# Editing a nanobody against UvrABC system protein C

The target is UvrABC system protein C from Gammaproteobacteria: MSDQFDAKAFLKTVTSQPGVYRMYDAGGTVIYVGKAKDLKKRLSSYFRSNLASRKTEALVAQIQQLM

The starting nanobody, numbered sequentially along its chain, is: EVQLVESGGGVVQPGGSLRLSCAASGFTSSIYVDYWYRQAAGIERELIASIDIFGSTDYVDSVKGRFTISRDNSENTMYLQMNSLRAEDTGLYYCARFTLSRVGPLLRIFDLRFYWGQGTLVTVSS

Predicted starting complex, target first:
Amino acid sequence: MSDQFDAKAFLKTVTSQPGVYRMYDAGGTVIYVGKAKDLKKRLSSYFRSNLASRKTEALVAQIQQLM
Amino acid sequence: EVQLVESGGGVVQPGGSLRLSCAASGFTSSIYVDYWYRQAAGIERELIASIDIFGSTDYVDSVKGRFTISRDNSENTMYLQMNSLRAEDTGLYYCARFTLSRVGPLLRIFDLRFYWGQGTLVTVSS
């Protein structure tokens, strides 16, 4: 419950403005750098538990290949 | 140090049950999605279940109705309850966590990181 509440508060503070995100593999290497016009929208899309999402599947497959 | 440690793997008969655990430690991010993956010999790792920070879950069709992912936030532990096990469920089971972290005081740079556990072996055999 407290972790879920903290997550809601954190997501509310994520800006809807342009910004950059960096994806790392398990060894600490940057494997992808993305730019978004709406950071909140873009980042929220990665943290859904929808396994049928093509965006999430493609990203996970790319991370797995680098393992 | 950030760590994911699986446990609960073992040998079980077809039709049996196992409960896997994934203990998380050292994480500072409060935004993440947890996953279970499995890998049979000679095959790529397969994503099988997910649970987000809001408790929403999803499963691939091959395990739907048989496996249940859950999380106990007070113990920083995720679980996979596996029922009605079949020979094709045999493999190494990995937990994983995908995290979001803010870089510095600026709200415009974020890091996304994927972490793996070491794996726990599940063998379904008569």
């Amino acid at each position: 419950m407290s972790d879920q509440f903290d997550a809601k508060a954190f997501l509310k503070t994520v800006t809807s403005q342009p910004g950059v995100y960096r994806m790392y593999d398990a060894g600490g290497t940057v494997i992808y750098v993305g730019k978004a016009k709406d950071l909140k929208k873009r980042l929220s899309s990665y943290f859904r538990s929808n396994l049928a999402s093509r965006k999430t599947e493609a990203l996970v497959a790319q991370i797995q290949q680098l393992m | 140090e950030v760590q994911l440690v699986e446990s609960g793997g073992g040998v079980v008969q077809p039709g049996g049950s196992l409960r896997l655990s994934c203990a998380a430690s050292g994480f500072t991010s409060s935004i993440y999605v947890d996953y279970w993956y499995r890998q049979a010999a000679g095959i790529e790792r397969e994503l099988i279940a997910s649970i987000d920070i809001f408790g929403s879950t999803d499963y691939v069709d091959s395990v739907k109705g048989r496996f249940t992912i859950s999380r106990d936030n007070s113990e920083n532990t995720m679980y996979l309850q596996m029922n009605s096990l079949r020979a094709e469920d045999t493999g190494l089971y990995y937990c994983a966590r995908f995290t979001l972290s803010r870089v510095g005081p600026l709200l415009r740079i974020f890091d996304l990181r994927f972490y793996w556990g070491q794996g726990t072996l599940v063998t379904v055999s008569s």

All structures, and all judgments of whether an edit strengthens, weakens or maintains binding, come from computation rather than measurement.

## F54L+D111E

What happens when the binder takes F54L in CDR2 and D111E in CDR3?

The predicted effect is negative, so the starting sequence remains the working design. One edit removes an aromatic ring and the other lengthens an acidic side chain. Neither design can be placed reliably on the target, so contacts offer no explanation.

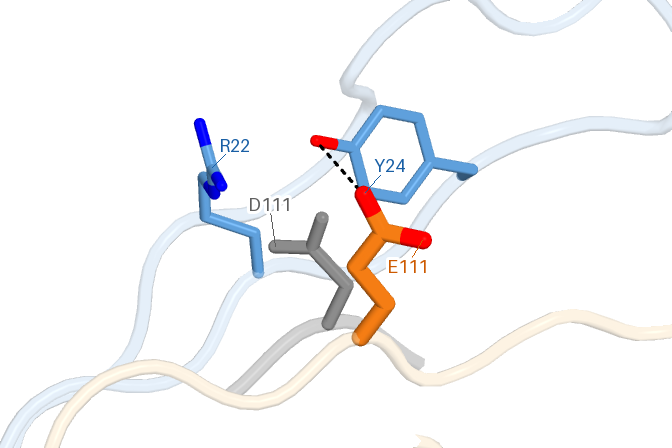
Binder edit D111E near target R22 and Y24, with the old side chain gray, the new one orange and target residues blue. Each close-up shows one of several predicted models, with close polar atoms joined by dashes; a bond that most other predictions lack is treated as absent in the text.

## S50H+S56Q+F110L

How does the binder fare with S50H+S56Q in CDR2 and F110L in CDR3?

The combination is expected to hurt and is dropped. Two serines become larger polar residues while a phenylalanine becomes aliphatic, but the binding geometry is too uncertain to show which change matters.

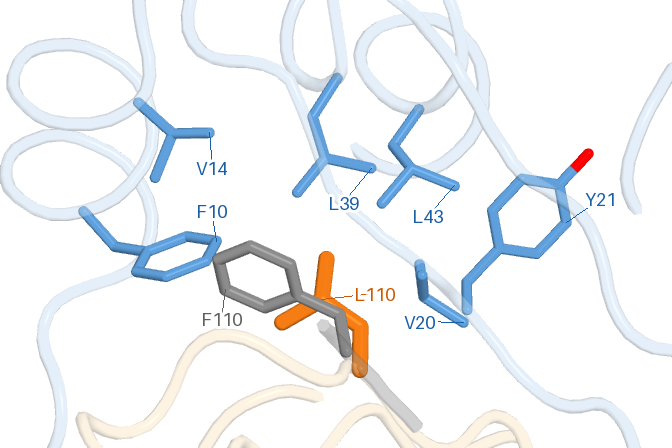
Binder edit F110L among target V14, L39 and L43.

## S50L+T57L

What do two leucines in CDR2, S50L+T57L, do?

Their predicted effect is about neutral, and the working design stays. Trading small hydroxyl side chains for hydrophobic ones still leaves the binder's placement unresolved.

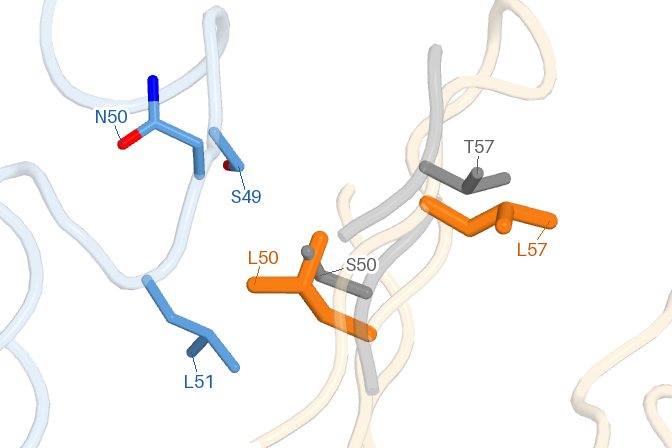
Binder edits S50L+T57L beside target S49, N50 and L51.

## F114L

What comes of F114L in CDR3?

It is expected neither to help nor to hurt much, and is not kept. The position remains hydrophobic, though without a dependable model of the complex this says little about the ring's role.

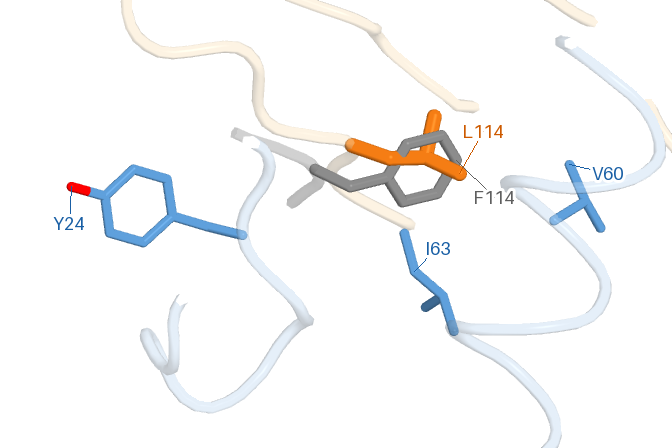
Binder edit F114L with target Y24, V60 and I63.

## S30N+I31F

How does the design respond to S30N+I31F in CDR1?

The modelled interface improves, and this variant becomes the working design. The previously unplaced binder now has a credible position, with its N30 against target F5 and its F31 among target F5, A7, F10, L11 and F47. An aromatic ring plausibly suits this phenylalanine-rich patch, although the gain belongs to the pair of edits.

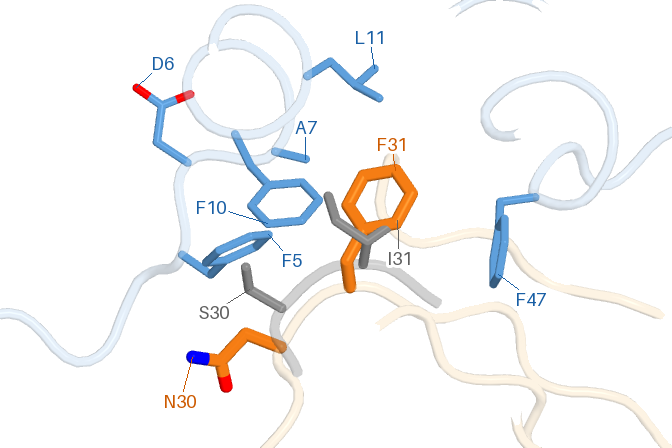
Binder edits S30N+I31F with target F5, A7, F10, L11 and F47.

## I53P

What does a proline in CDR2, I53P, do?

It is expected to help and joins the working design. Binder I53 lies against target A7, whereas P53 meets target F47. The gain comes even though binder F98 loses contact with target L59 and binder D111 loses a hydrogen bond to target Y24. Proline restricts the backbone, so it may hold the loop in a suitable shape.

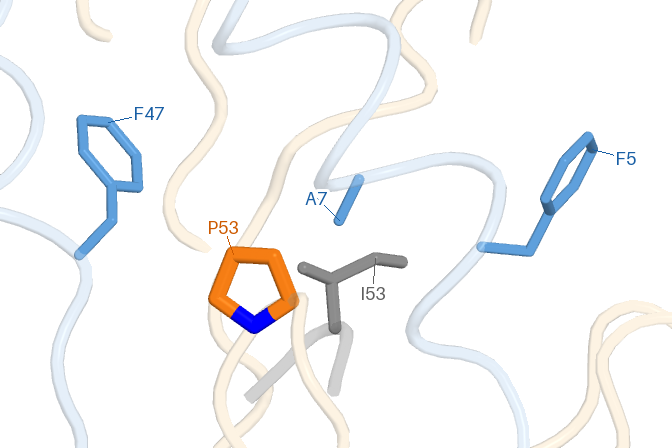
Binder edit I53P near target F5, A7 and F47.

## F31R+F54L+R108G

What if all three CDRs change, through F31R+F54L+R108G?

The predicted effect is strongly negative, and the variant is discarded. In the working design, binder F31 touches target A7, F10 and F47, binder F54 touches target A7 and K8, and binder R108 hydrogen-bonds to target Q17 and the backbone of P18 and V20. The variant has no trustworthy placement, perhaps because several anchors change at once.

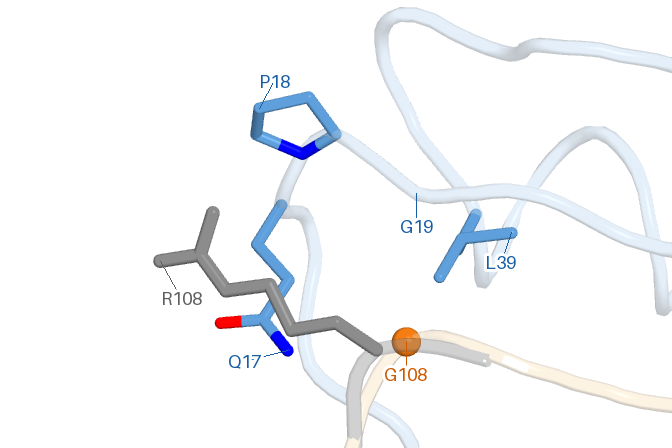
Binder edit R108G with target Q17, P18 and G19.

## Y35H

Where does Y35H in CDR1 leave the design?

The modelled interface holds about level, and the working design keeps tyrosine. Binder Y35 rests on target V60, while the smaller histidine finds no lasting partner. Elsewhere, binder D111 regains its hydrogen bond to target Y24. The tyrosine contact seems either minor or easily offset.

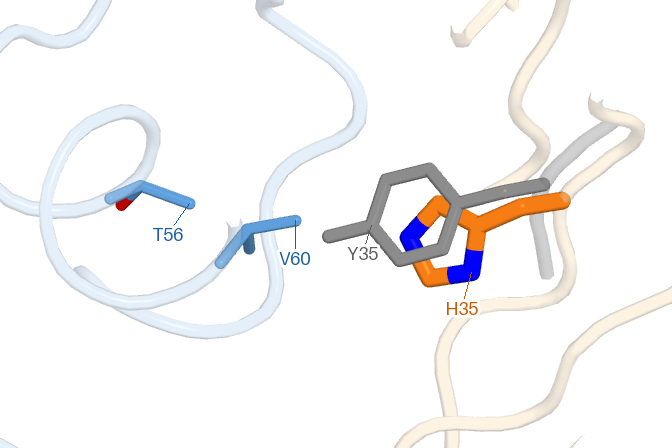
Binder edit Y35H beside target T56 and V60.

## V33I+F54Y+V103Y

What follows from enlarging one residue in each CDR, with V33I+F54Y+V103Y?

The modelled interface deteriorates, so none is kept. Binder I33 still meets target F47, and binder Y54 still meets target A7 and K8. Binder Y103 leans on target R22, which valine only grazes. Binder S50 exchanges its packing and backbone-directed bond at target S49 for a different hydrogen bond, and binder F98 gains target Y46. These contacts do not clearly explain the decline.

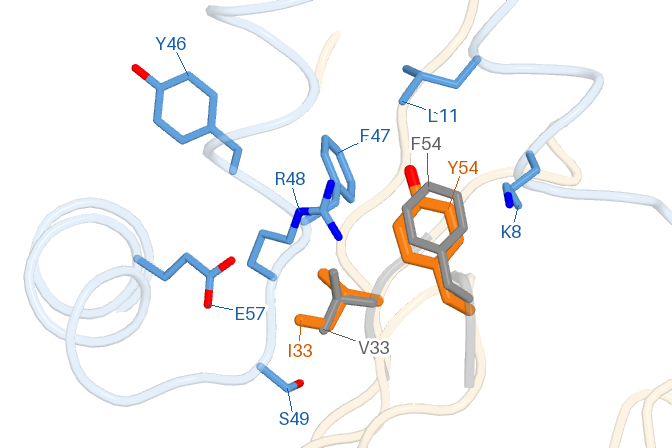
Binder edits V33I+F54Y with target K8, F47 and S49.

## F31R

What does F31R in CDR1 do by itself?

It is expected to hurt badly, and F31 stays. The phenylalanine's contacts with target A7, F10 and F47 give way to packing and a hydrogen bond at target T13. Binder R102 loses its own bond to that threonine and binder F54 loses target K8, although binder D111 bonds to target Y24. The likely lesson is that a charged group cannot stand in for a ring on this nonpolar patch.

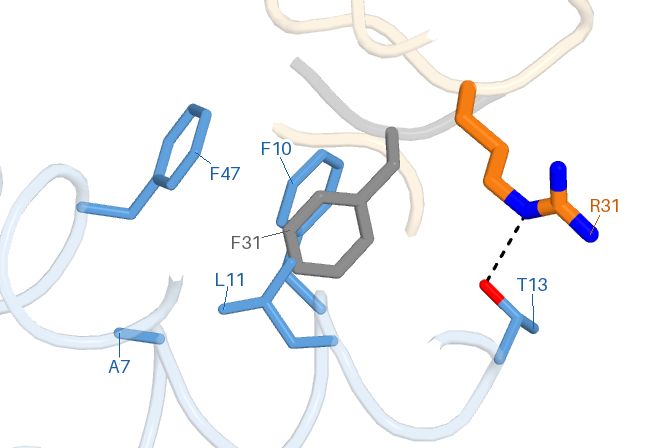
Binder edit F31R among target A7, F10, T13 and F47.

## F31I+D52N

How about F31I in CDR1 together with D52N in CDR2?

The predicted effect is negative, leaving the working design unchanged. Binder I31 keeps target A7, F10 and F47 and adds L11. Binder N52 only brushes target R48 and S49, where D52 sits snugly. Binder S50 also loses target S49, and binder L112 loses target L43. Either the missing ring or a looser CDR2 could be responsible.

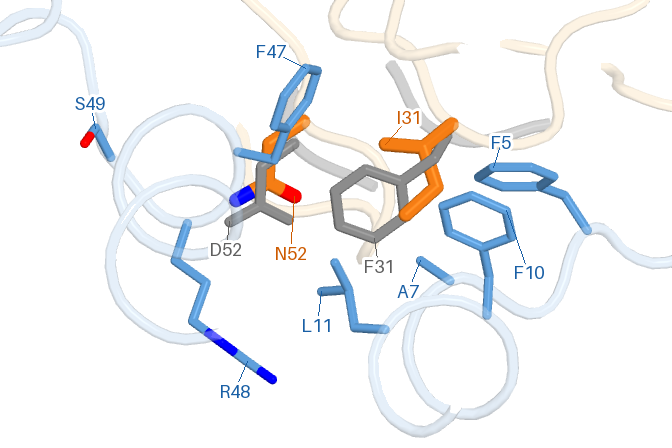
Binder edits F31I+D52N with target F10, F47, R48 and S49.

## P53S+L112Y

What results from P53S in CDR2 and L112Y in CDR3?

The modelled interface deteriorates sharply, and both are dropped. Binder P53 normally touches target F47. Binder L112 nestles among target Y21, M23, L43, Y46 and F47, its backbone pairing with target R22 and Y24. The variant can no longer be positioned reliably. Tyrosine may be too large or polar for that pocket, and serine may loosen CDR2.

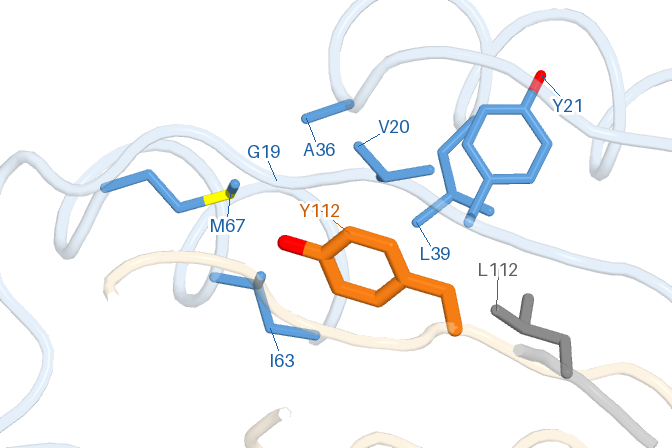
Binder edit L112Y with target V20, Y21, L39 and I63.

## R102H+V103H+D111N

How does CDR3 take R102H+V103H+D111N?

The predicted effect is heavily negative, so the working design stands. Binder R102's hydrogen bond to target T13 disappears, and neither histidine holds a contact. Binder N111 stays against target Y24 but offers target R22 a hydrogen bond in place of a salt bridge. Binder L100 and L112 also shed some packing. The lost charge pairing may contribute, and new contacts from binder L107 and R113 apparently do not compensate.

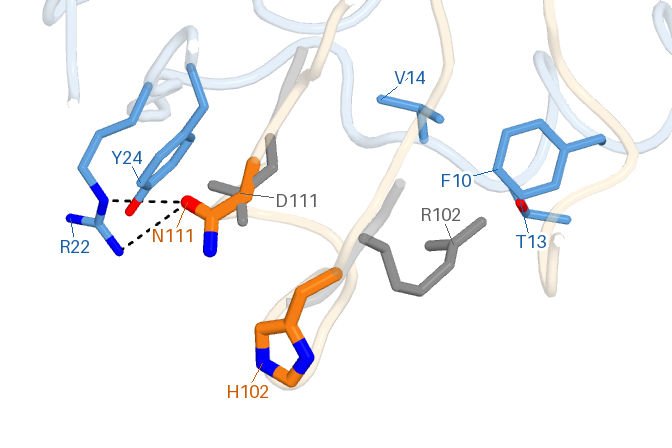
Binder edits R102H+D111N near target T13, R22 and Y24.

## D58S+F110Y

What is the effect of D58S in CDR2 with F110Y in CDR3?

The predicted effect is roughly neutral, and neither is adopted. Binder Y110 preserves the phenylalanine's contacts with target V14, L39 and L43 and its backbone pairing, suggesting room for a hydroxyl. Binder S58 keeps touching target S49 and L51 but loses N50 and the hydrogen bond to the L51 backbone.

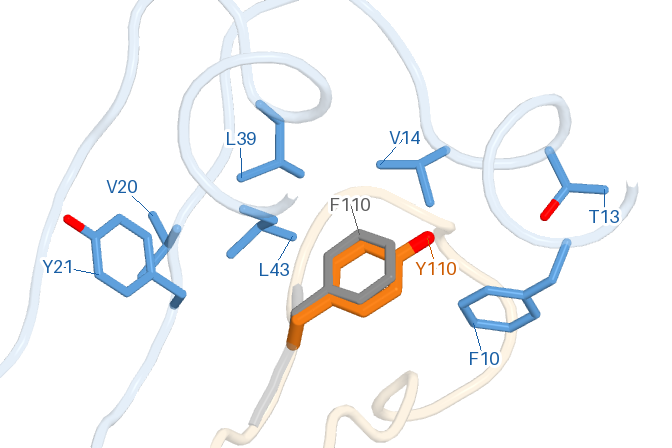
Binder edit F110Y among target V14, L39 and L43.

## F31V+I51T+R102V

What does F31V+I51T+R102V, one edit per CDR, bring?

This set is expected to hurt severely and is set aside. Binder V31 reaches the same target residues as F31, and binder T51 gains only a faint contact with target S49. Binder V102 cannot make arginine's hydrogen bond to target T13, and binder F54 slips off target A7. Less buried surface at position 31 and the missing bond are both plausible causes.

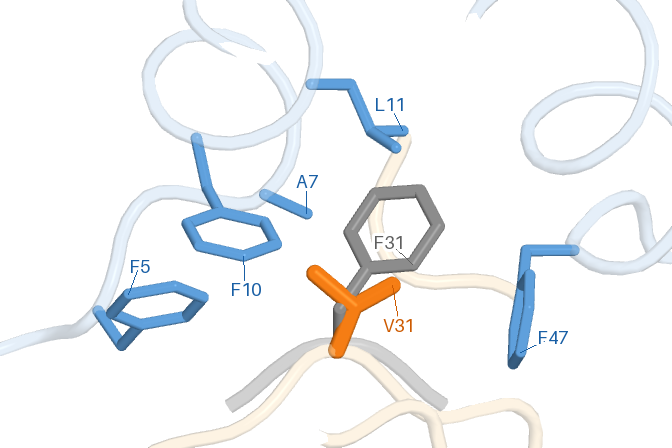
Binder edit F31V with target A7, F10 and F47.

## P53W+R108N

What happens with P53W in CDR2 and R108N in CDR3?

The modelled interface deteriorates greatly, and the working design is retained. Binder W53 lies on target F5 and A7 instead of F47. Binder N108 keeps the bonds to the target backbone at P18 and V20 but exchanges target Q17 for T15 and G19. Losing proline's rigidity or arginine's reach may outweigh the new contacts.

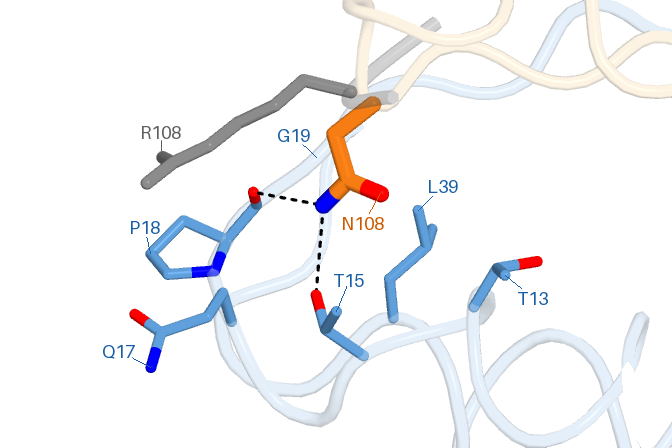
Binder edit R108N near target T15, Q17, P18 and G19.

## V33A+D52N+L107P

How does V33A+D52N+L107P, spread across the three CDRs, fare?

The predicted effect is positive, and all three enter the working design. Binder A33 still touches target F47, binder N52 keeps target S49 but loses R48, and binder P107, like leucine, only skims target T15 and L39. Binder S50 and S56 each give up a contact with target S49. The contacts do not explain the gain, which might come from loop shape.

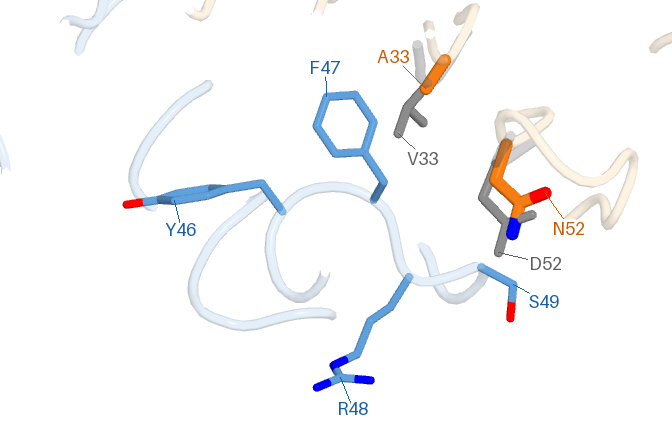
Binder edits V33A+D52N beside target F47, R48 and S49.

## F31R+P53I+R108G

What if each CDR changes through F31R+P53I+R108G?

The variant is expected to hurt greatly and is not kept. Binder R31 touches target F10 and T13, abandoning F5, A7, L11 and F47. Binder I53 adds target F10 to its F47 contact. Binder G108 keeps backbone pairing with target V20 but loses Q17 and P18. Binder R102 again loses its bond to target T13. The result fits that of F31R alone, though the other edits may contribute.

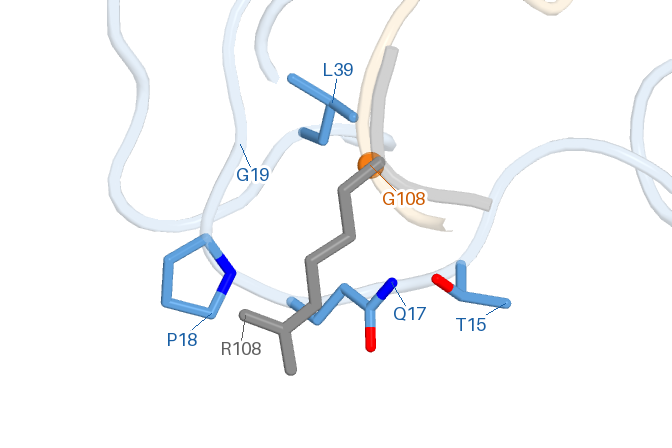
Binder edit R108G with target T15, Q17 and P18.

## I109S+D111W

What comes of I109S+D111W in CDR3?

The modelled interface deteriorates markedly, so the working design stays. Binder S109 loses isoleucine's contact with target V20. Binder W111 rests on and hydrogen-bonds to target Y24, but the salt bridge to target R22 is gone, and binder F31 loses target F5. This stretch probably depends on its hydrophobic contact, its charge pair or both.

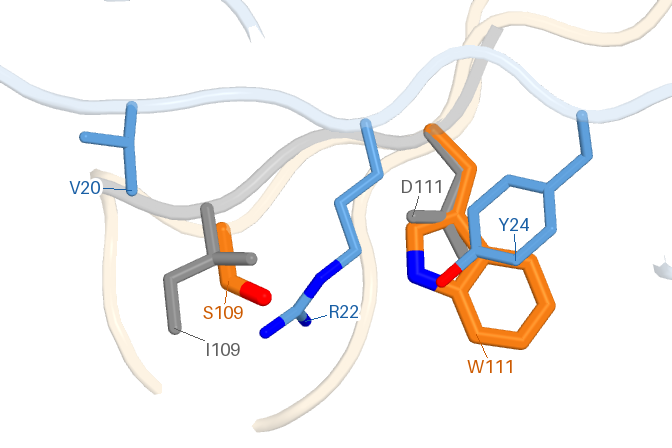
Binder edits I109S+D111W with target V20, R22 and Y24.

## The resulting design

The best design overall carries S30N+I31F+V33A+D52N+I53P+L107P: EVQLVESGGGVVQPGGSLRLSCAASGFTSNFYADYWYRQAAGIERELIASINPFGSTDYVDSVKGRFTISRDNSENTMYLQMNSLRAEDTGLYYCARFTLSRVGPLPRIFDLRFYWGQGTLVTVSS

Its modelled interface improves greatly on the start and is predicted with moderate confidence.

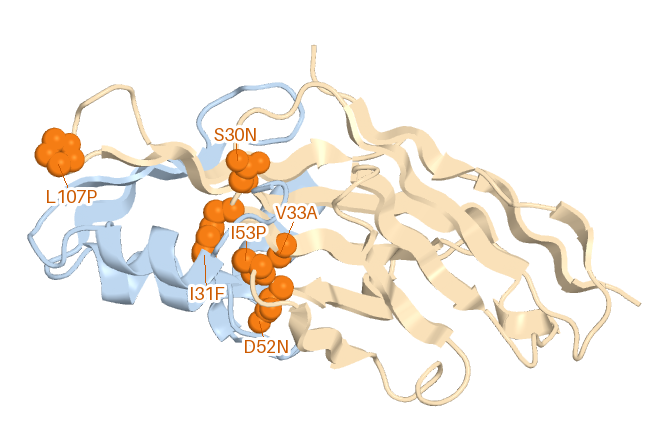
The whole final complex, with the target pale blue, the binder pale orange and side chains that differ from the start as orange spheres.

## What does this target want from a binder?

The predictions favor an aromatic residue at binder position 31, covering target F5, A7, F10, L11 and F47. Around it, they favor the combination of binder N30, a small A33, a neutral N52 and a rigid P53, with F54 against target A7 and K8. Of the retained edits, only I53P shows its benefit in isolation.

They also favor a CDR3 strand whose backbone, at binder positions 108, 110 and 112, pairs with target V20, R22 and Y24. Its preferred side chains are a long polar R108, a hydrophobic I109, an aromatic at 110, an acidic D111 facing target R22, and L112 in the hydrophobic pocket. Binder F98 and L100 add nonpolar packing around target F47, and binder R102 bonds to target T13.

The clearest thing to avoid is arginine at binder position 31. The predictions also disfavor variants that shrink F31, replace P53, R102 or R108, neutralize D111 or enlarge L112, although that evidence comes mostly from combined edits.